Designing a minibinder against Las17-binding protein actin regulator from Alphaproteobacteria

Target sequence: MFKTTSLAAALIATNALAAAADTPMAFDVAEDHTRFVFAPAPVHDNGMPAHGNPFVTQGYIYPAGTLAGNVAGAREDGSPVFPDKVLGTWTCDGWFVGEGGNTERGVWLVSRQIFDFGDGNTIVTQGTELADVGVENPRPITGASGDLAGQDGVVGQTLLGFSEFFAVNATFRIVVNEDHASLHILGDAPSPK

Starting binder sequence: MSEEKRRFHDAFRRFLDHQDWTEEQEEQYLFLVLNIDPKYKALGMSDEEAREMLEEIQRERRQ

Structure prediction before any mutation:
């Protein structure tokens, strides 16, 4: 009466969502402004990036709260302010869209973001970005690798602003499927144009 | 010129020294920063004032 079991496959399938629900993650990113590259055109008459202007940039991933109050996470020369706290590398590439750099509120970019935590552990998001400082924008998780493989949901992005050294600061939180309803409560962003 | 605008001028000049940008890209980024961040919007720089500041920075860096 020994029971051979294929229950391992069933248990693995049922536990995938539970593991994702048990591991909410939040982190901060400071851009290394020396890694920001963008095109000379297209631009508005005032010099702001216009619809279709491509860019790429990179930065440092820090523990959540490290950049609270919009404190600098990259030095003037682009090196990390808190090198012992660096969890990984953030890469962002995309295009300015719509009114681009002239956007006062609402969507100004579309982009891909790669959060590389090292050892083959990554999360990839894609979506819009808001010009609104302090407004959380959900961005779909479009892939993940390593220990994070199978991660679903969204990464909520909140722009904190620019540091005193002109590096972009942002904070992020992973929202798994059971919490998706709370993200649409942020629907006051984007604001009307 | 206010002390906050003078600090911004000096900080932005030093920031540009770490970039390898064209003068057009320097202008793009100046206006991007002034448009996006509430603390830099609060400086109240007009477009003309910002361009004058950038031209002064660019002259200083050519010396």
């Amino acid at each position: 009466m020994f029971k051979t079991t294929s229950l391992a496959a069933a248990l693995i399938a049922t536990n995938a969502l539970a593991a994702a629900a048990d591991t909410p993650m939040a982190f901060d990113v400071a851009e290394d402004h020396t890694r920001f590259v963008f095109a000379p055109a297209p631009v508005h008459d005032n010099g702001m990036p216009a619809h279709g202007n491509p860019f790429v940039t990179q930065g440092y991933i820090y523990p959540a709260g490290t950049l609270a109050g919009n404190v600098a996470g990259a030095r003037e020369d682009g090196s990390p302010v808190f090198p012992d706290k660096v969890l990984g590398t953030w890469t962002c590439d995309g295009w300015f869209v719509g009114e681009g750099g002239n956007t006062e509120r609402g969507v100004w970019l579309v982009s891909r973001q790669i959060f590389d935590f090292g050892d083959g552990n990554t999360i990839v998001t894609q979506g819009t970005e808001l010009a609104d400082v302090g407004v959380e924008n959900p961005r779909p998780i479009t892939g993940a690798s390593g220990d994070l493989a199978g991660q679903d949901g969204v990464v909520g992005q909140t722009l904190l602003g620019f540091s005193e050294f002109f590096a972009v600061n942002a904070t992020f939180r992973i929202v798994v499927n059971e919490d998706h309803a709370s993200l649409h409560i942020l629907g006051d962003a984007p604001s009307p144009k | 010129m206010s002390e906050e605008k003078r600090r911004f001028h000096d900080a932005f000049r030093r920031f540009l020294d770490h970039q390898d940008w064209t003068e057009e890209q320097e202008e793009q980024y100046l206006f991007l920063v002034l448009n996006i961040d509430p603390k830099y919007k609060a400086l109240g720089m007009s477009d003309e004032e910002a361009r004058e500041m950038l031209e002064e920075i660019q002259r200083e860096r050519r010396q």

Every structure and effect described here comes from a computed prediction of the interface, not from measurement.

Trial 1. Problem: Binder R51 rests against target N46 and hydrogen-bonds to its backbone. What does R51H do? Solution: Predicted affinity falls, so the starting design remains the parent sequence. The variant has no reliable pose, but histidine may be too short to make arginine's hydrogen bond.

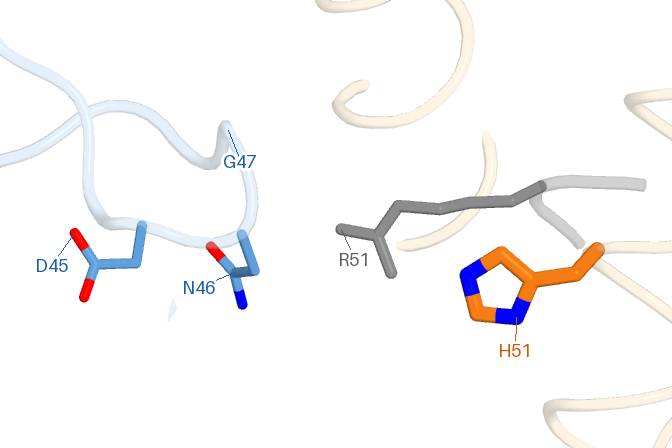
R51H beside target D45, N46 and G47, with the old side chain gray, the new one orange and target residues blue. Only one of the repeated predictions is pictured each time, with dashes for its possible hydrogen bonds; the text follows the consensus of the predictions, so the two can differ.

Trial 2. Problem: Binder F12 packs against target F166, while binder N35 touches target M48 and hydrogen-bonds to the backbone of G101 and T103. How do F12I and N35R fare together? Solution: They are predicted to weaken binding greatly, leaving the pose uncertain. Losing an aromatic partner for F166 or crowding the site of a small polar residue could each be responsible.

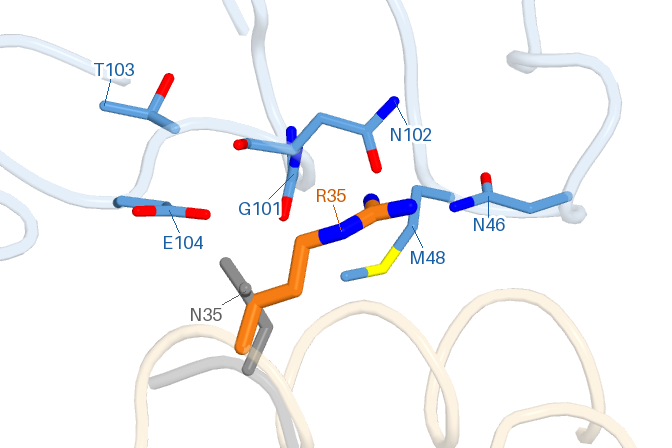
N35R overlaid on the parent pose, near target M48, G101 and T103.

Trial 3. Problem: Binder L32 lies against target F96 and W108. What follows from L32W? Solution: Predicted affinity falls sharply, and the binder cannot be placed with confidence. Tryptophan suits aromatic neighbors chemically, but its double ring is probably too large here.

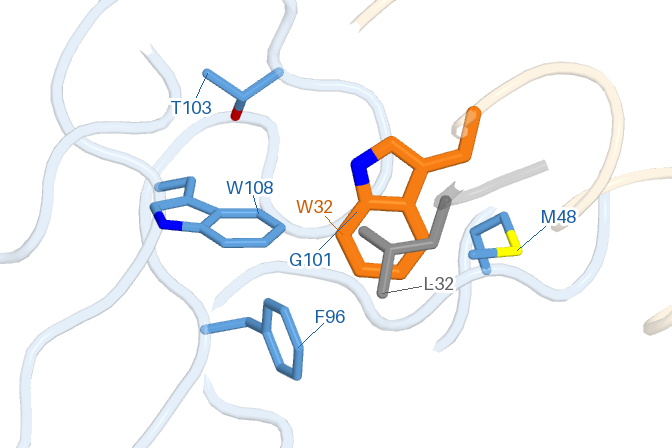
L32W among target M48, F96 and W108.

Trial 4. Problem: Binder E27 only grazes target N46, and binder K39 hydrogen-bonds to the backbone of target F162. What is the effect of E27D with K39L? Solution: Predicted affinity drops steeply, with no dependable pose. Leucine's side chain cannot hydrogen-bond, which may matter, but neither change is tested alone.

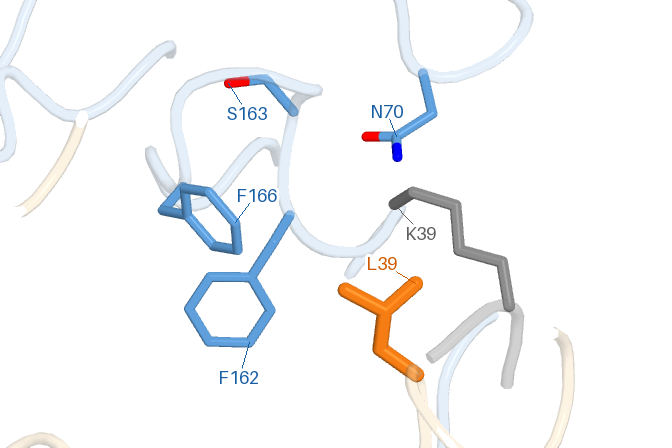
K39L overlaid on the parent pose, near target F162, S163 and F166.

Trial 5. Problem: Binder H18 packs against target E76 and D77. How does H18E compare? Solution: Predicted affinity is about the same, and the parent sequence is kept. The binder takes a different pose, with E18 just brushing target P190, so the tie does not show that glutamate is tolerated beside the two acidic residues.

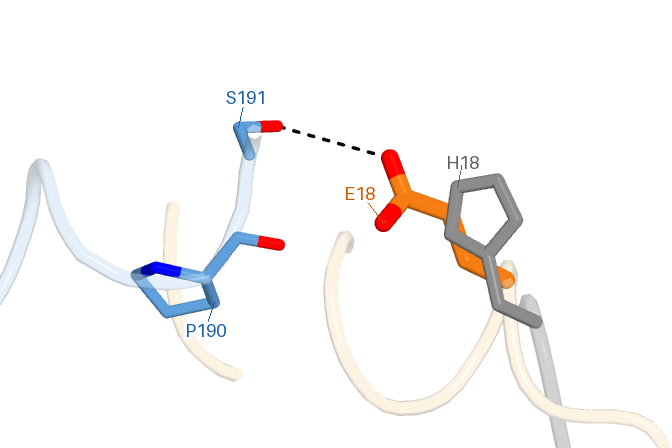
H18E near target P190 and S191, with the old binder overlaid on the new pose.

Trial 6. Problem: Binder A11 touches target F166, and binder H18 meets target E76 and D77. What happens with A11E and H18F? Solution: The pair is predicted to weaken binding and yields no trustworthy pose. A charge beside an aromatic ring or a nonpolar ring beside two acids could explain the loss.

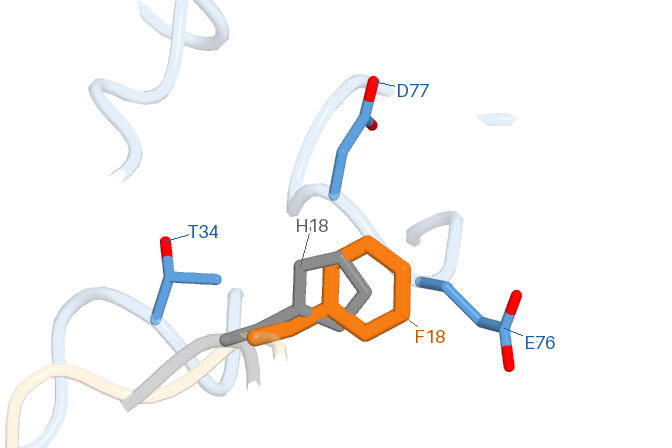
H18F near target T34, E76 and D77.

Trial 7. Problem: Binder Q28 packs against target F38, V43, G47 and P49, and hydrogen-bonds to the backbone of A39 and P40. What does Q28M do? Solution: Predicted affinity rises greatly, and this variant becomes the parent sequence. M28 lies against target F36, F38, G47 and M48, a largely nonpolar patch that probably suits a flexible hydrophobic chain better than an amide. Elsewhere, binder W21 moves from target F36 and F38 to H33, binder Q19 gains hydrogen bonds to target H33 and the E76 backbone, and binder Q25 loses its bond to the target F38 backbone.

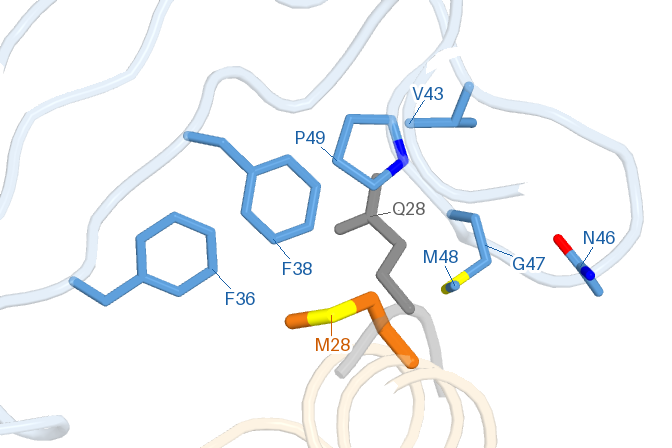
Q28M among target F36, F38, G47 and M48.

Trial 8. Problem: In the new parent sequence, binder L32 contacts target M48, W108 and F162. How does L32D fare? Solution: A large fall in predicted affinity follows, and the pose is unresolved. Aspartate is compact, but burying its charge among these hydrophobic side chains is likely to be costly.

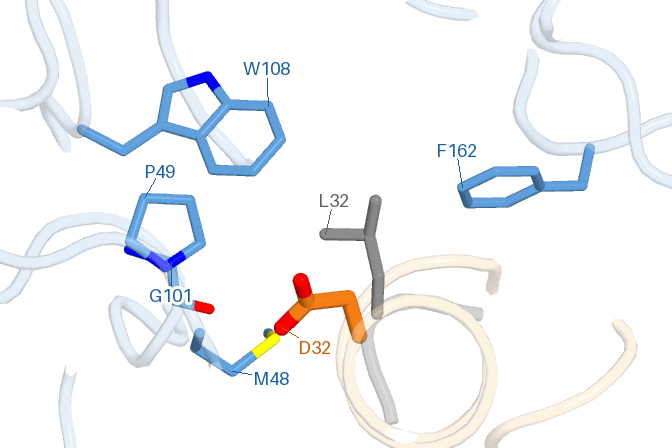
L32D overlaid on the parent pose, near target M48, W108 and F162.

Trial 9. Problem: Binder F15 packs against target H33, E76, F165 and F166, and binder L32 against target M48, W108 and F162. What comes of F15A with L32Y? Solution: Together they are predicted to weaken binding severely, and no clear pose emerges. Alanine may leave a gap and tyrosine may overfill its site, but their effects cannot be separated.

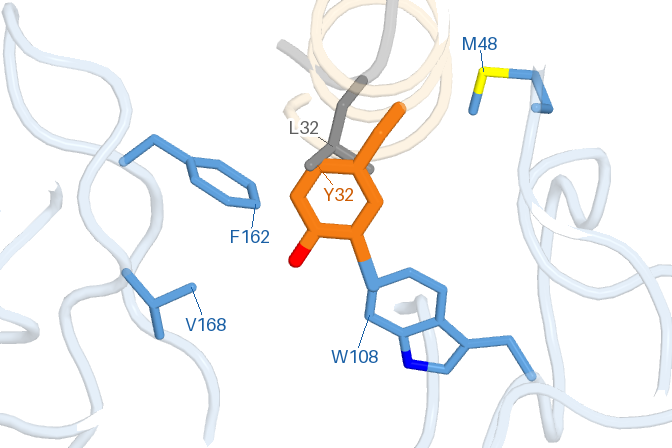
L32Y among target M48, W108 and F162.

Trial 10. Problem: Binder Y29 touches target H33, F162 and F166, and hydrogen-bonds to the F166 backbone. What is the effect of Y29F? Solution: Predicted affinity falls. F29 still packs against both target phenylalanines but loses the hydrogen bond and the H33 contact. Binder R14 gains a salt bridge to target E76, and binder Q25 a contact with target F38, yet these apparently cannot make up for the missing hydroxyl.

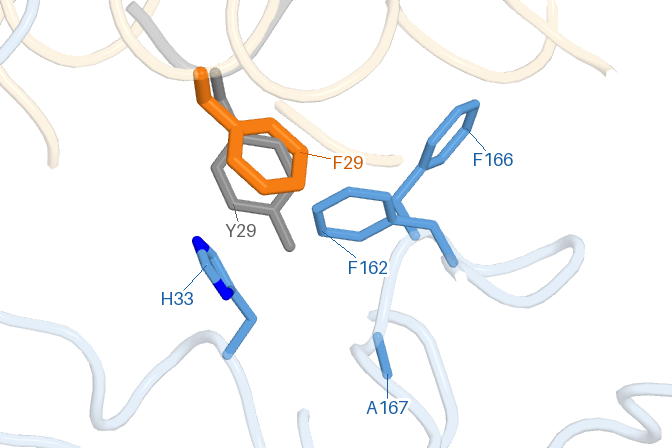
Y29F beside target H33, F162 and F166.

Trial 11. Problem: Binder Q19 hydrogen-bonds to target H33 and the E76 backbone, while binder E27 has little contact with target N46. What happens with Q19L and E27K? Solution: The pair is predicted to strengthen binding greatly, and both changes join Q28M in the parent sequence. L19 packs against target H33, while K27 lies along target N46 and hydrogen-bonds to the D45 backbone. Nonpolar cover for the histidine ring may help, as may replacing a negative charge with a positive one near D45. The gain cannot be assigned to either change alone.

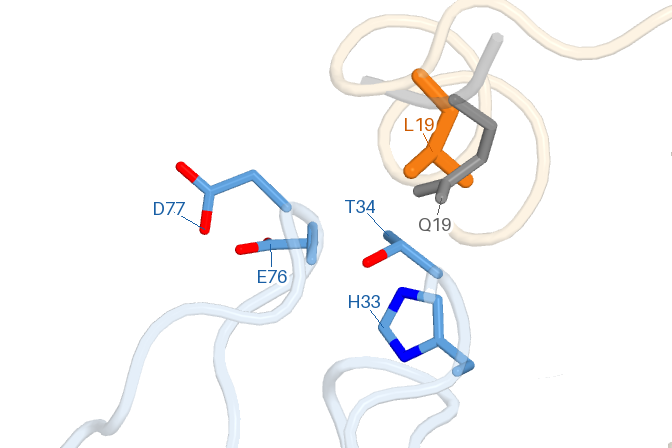
Q19L near target H33, T34, E76 and D77.

Trial 12. Problem: Binder H18 now rests on target E76, and binder N35 hydrogen-bonds to the backbone of target G101. How do H18R and N35D compare? Solution: Predicted affinity falls a long way, and the binder's placement is uncertain. Arginine seems a natural partner for E76 but may fit poorly, while aspartate lacks asparagine's hydrogen-bond donor. Either could be the cause.

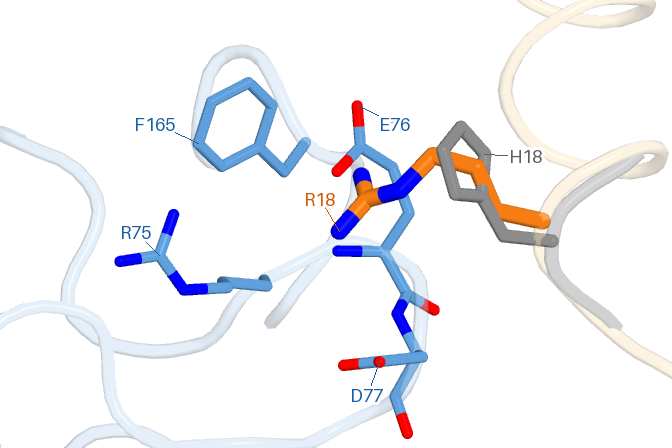
H18R overlaid on the parent pose, near target R75, E76 and D77.

Trial 13. Problem: Binder M28 contacts target F36, F38, G47 and M48. What does M28T do? Solution: It is predicted to weaken binding markedly. T28 keeps only the M48 contact, suggesting that a short, branched side chain cannot span the patch. Binder W21 and Y29 also leave target H33, and gains elsewhere, including the salt bridge from binder R14 to target E76, do not compensate.

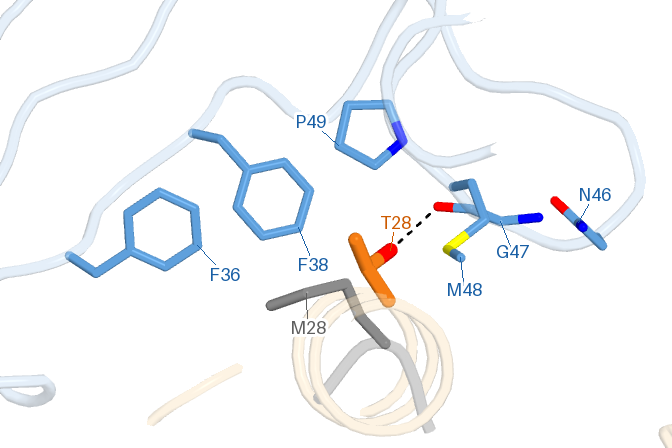
M28T among target F36, F38, G47 and M48.

Trial 14. Problem: Binder L19 packs against target H33, while binder Y29 touches target H33, F162 and F166 and bonds to the F166 backbone. What follows from L19F with Y29M? Solution: Predicted affinity falls heavily. F19 reaches target H33 and T34, but M29 trades all of tyrosine's contacts for target F36, and binder F15 loses target E76 and F165. Losing the tyrosine is a plausible cause, given trial 10, although L19F may contribute.

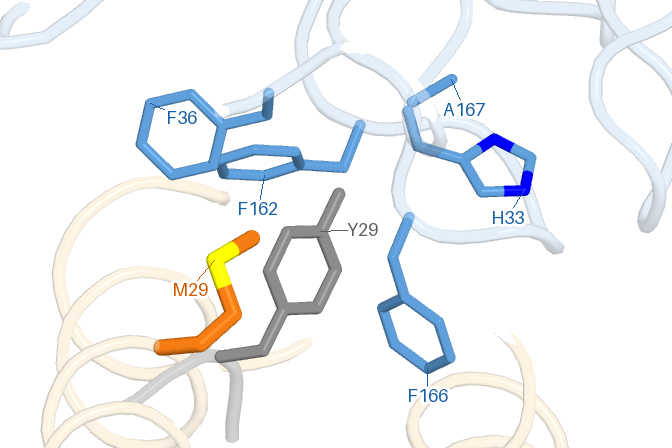
Y29M near target H33, F36, F162 and F166.

Trial 15. Problem: Binder L32 sits against target M48, W108 and F162. How does L32F fare? Solution: The change is predicted to weaken binding greatly, with no convincing pose. Phenylalanine is as nonpolar as leucine, so size and shape are the likely obstacles, consistent with the tryptophan and tyrosine variants.

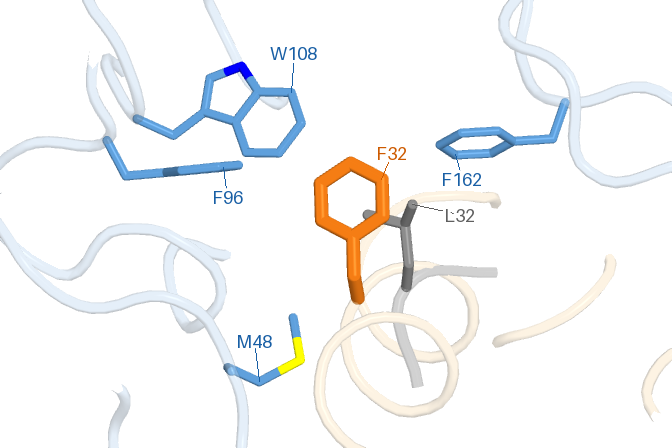
L32F among target M48, F96, W108 and F162.

Trial 16. Problem: Binder L19 touches target H33, and binder M28 touches target F36, F38, G47 and M48. What is the effect of L19Q with M28Q? Solution: Predicted affinity falls steeply. Q19 hydrogen-bonds to target H33, Q28 keeps only target F38, and binder K27 no longer packs against target N46. Reduced nonpolar packing is the likely reason, in line with trial 7, but the share due to position 19 is unknown.

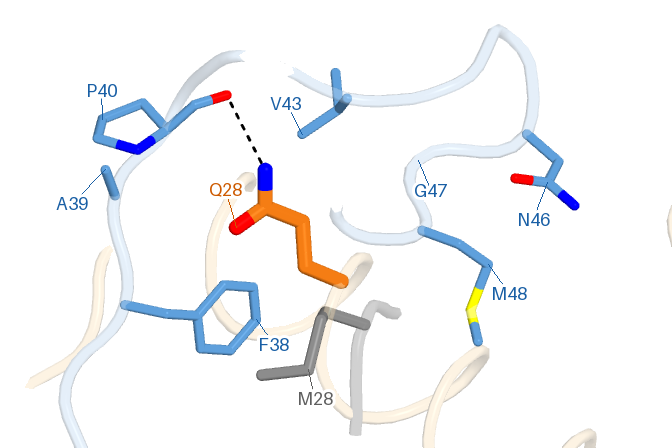
M28Q near target F38, N46, G47 and M48.

The best design is the parent sequence from trial 11, carrying Q19L, E27K and Q28M. Its interface is modelled with confidence, and its predicted affinity is far above that of the starting design.

Final binder sequence: MSEEKRRFHDAFRRFLDHLDWTEEQEKMYLFLVLNIDPKYKALGMSDEEAREMLEEIQRERRQ

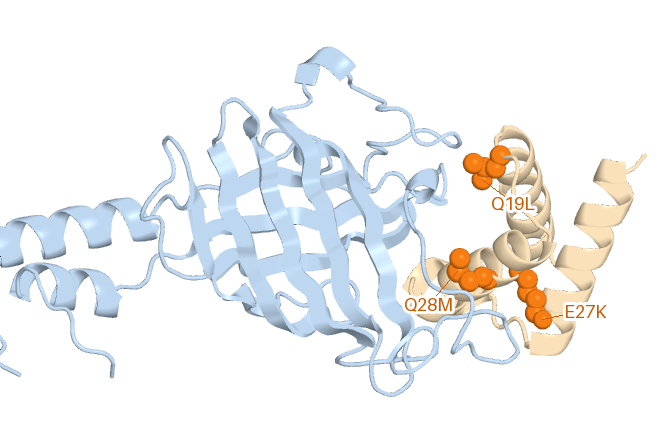
The final complex, with the target pale blue, the binder pale orange and the side chains that differ from the start as orange spheres.

Against this target, the predictions favor well-fitted hydrophobic side chains supported by hydrogen bonds to the target backbone. The clearest preferences lie on the binder's second helix. Position 28 favors methionine, long and nonpolar, across target F36, F38, G47 and M48. Position 29 favors tyrosine, whose ring meets target F162 and F166 and whose hydroxyl appears to bond to the F166 backbone. Position 32 favors leucine against target M48, W108 and F162.

The predictions also favor binder L19 at target H33 together with binder K27 at target D45 and N46, and R51 over histidine. Binder F12 and F15 against target F166, and the backbone hydrogen bonds made by binder N35 and K39, are sensible to keep, though they are changed only in pairs. The substitutions to avoid are short or polar side chains at binder position 28, loss of the hydroxyl at 29, and aromatic rings or a negative charge at 32.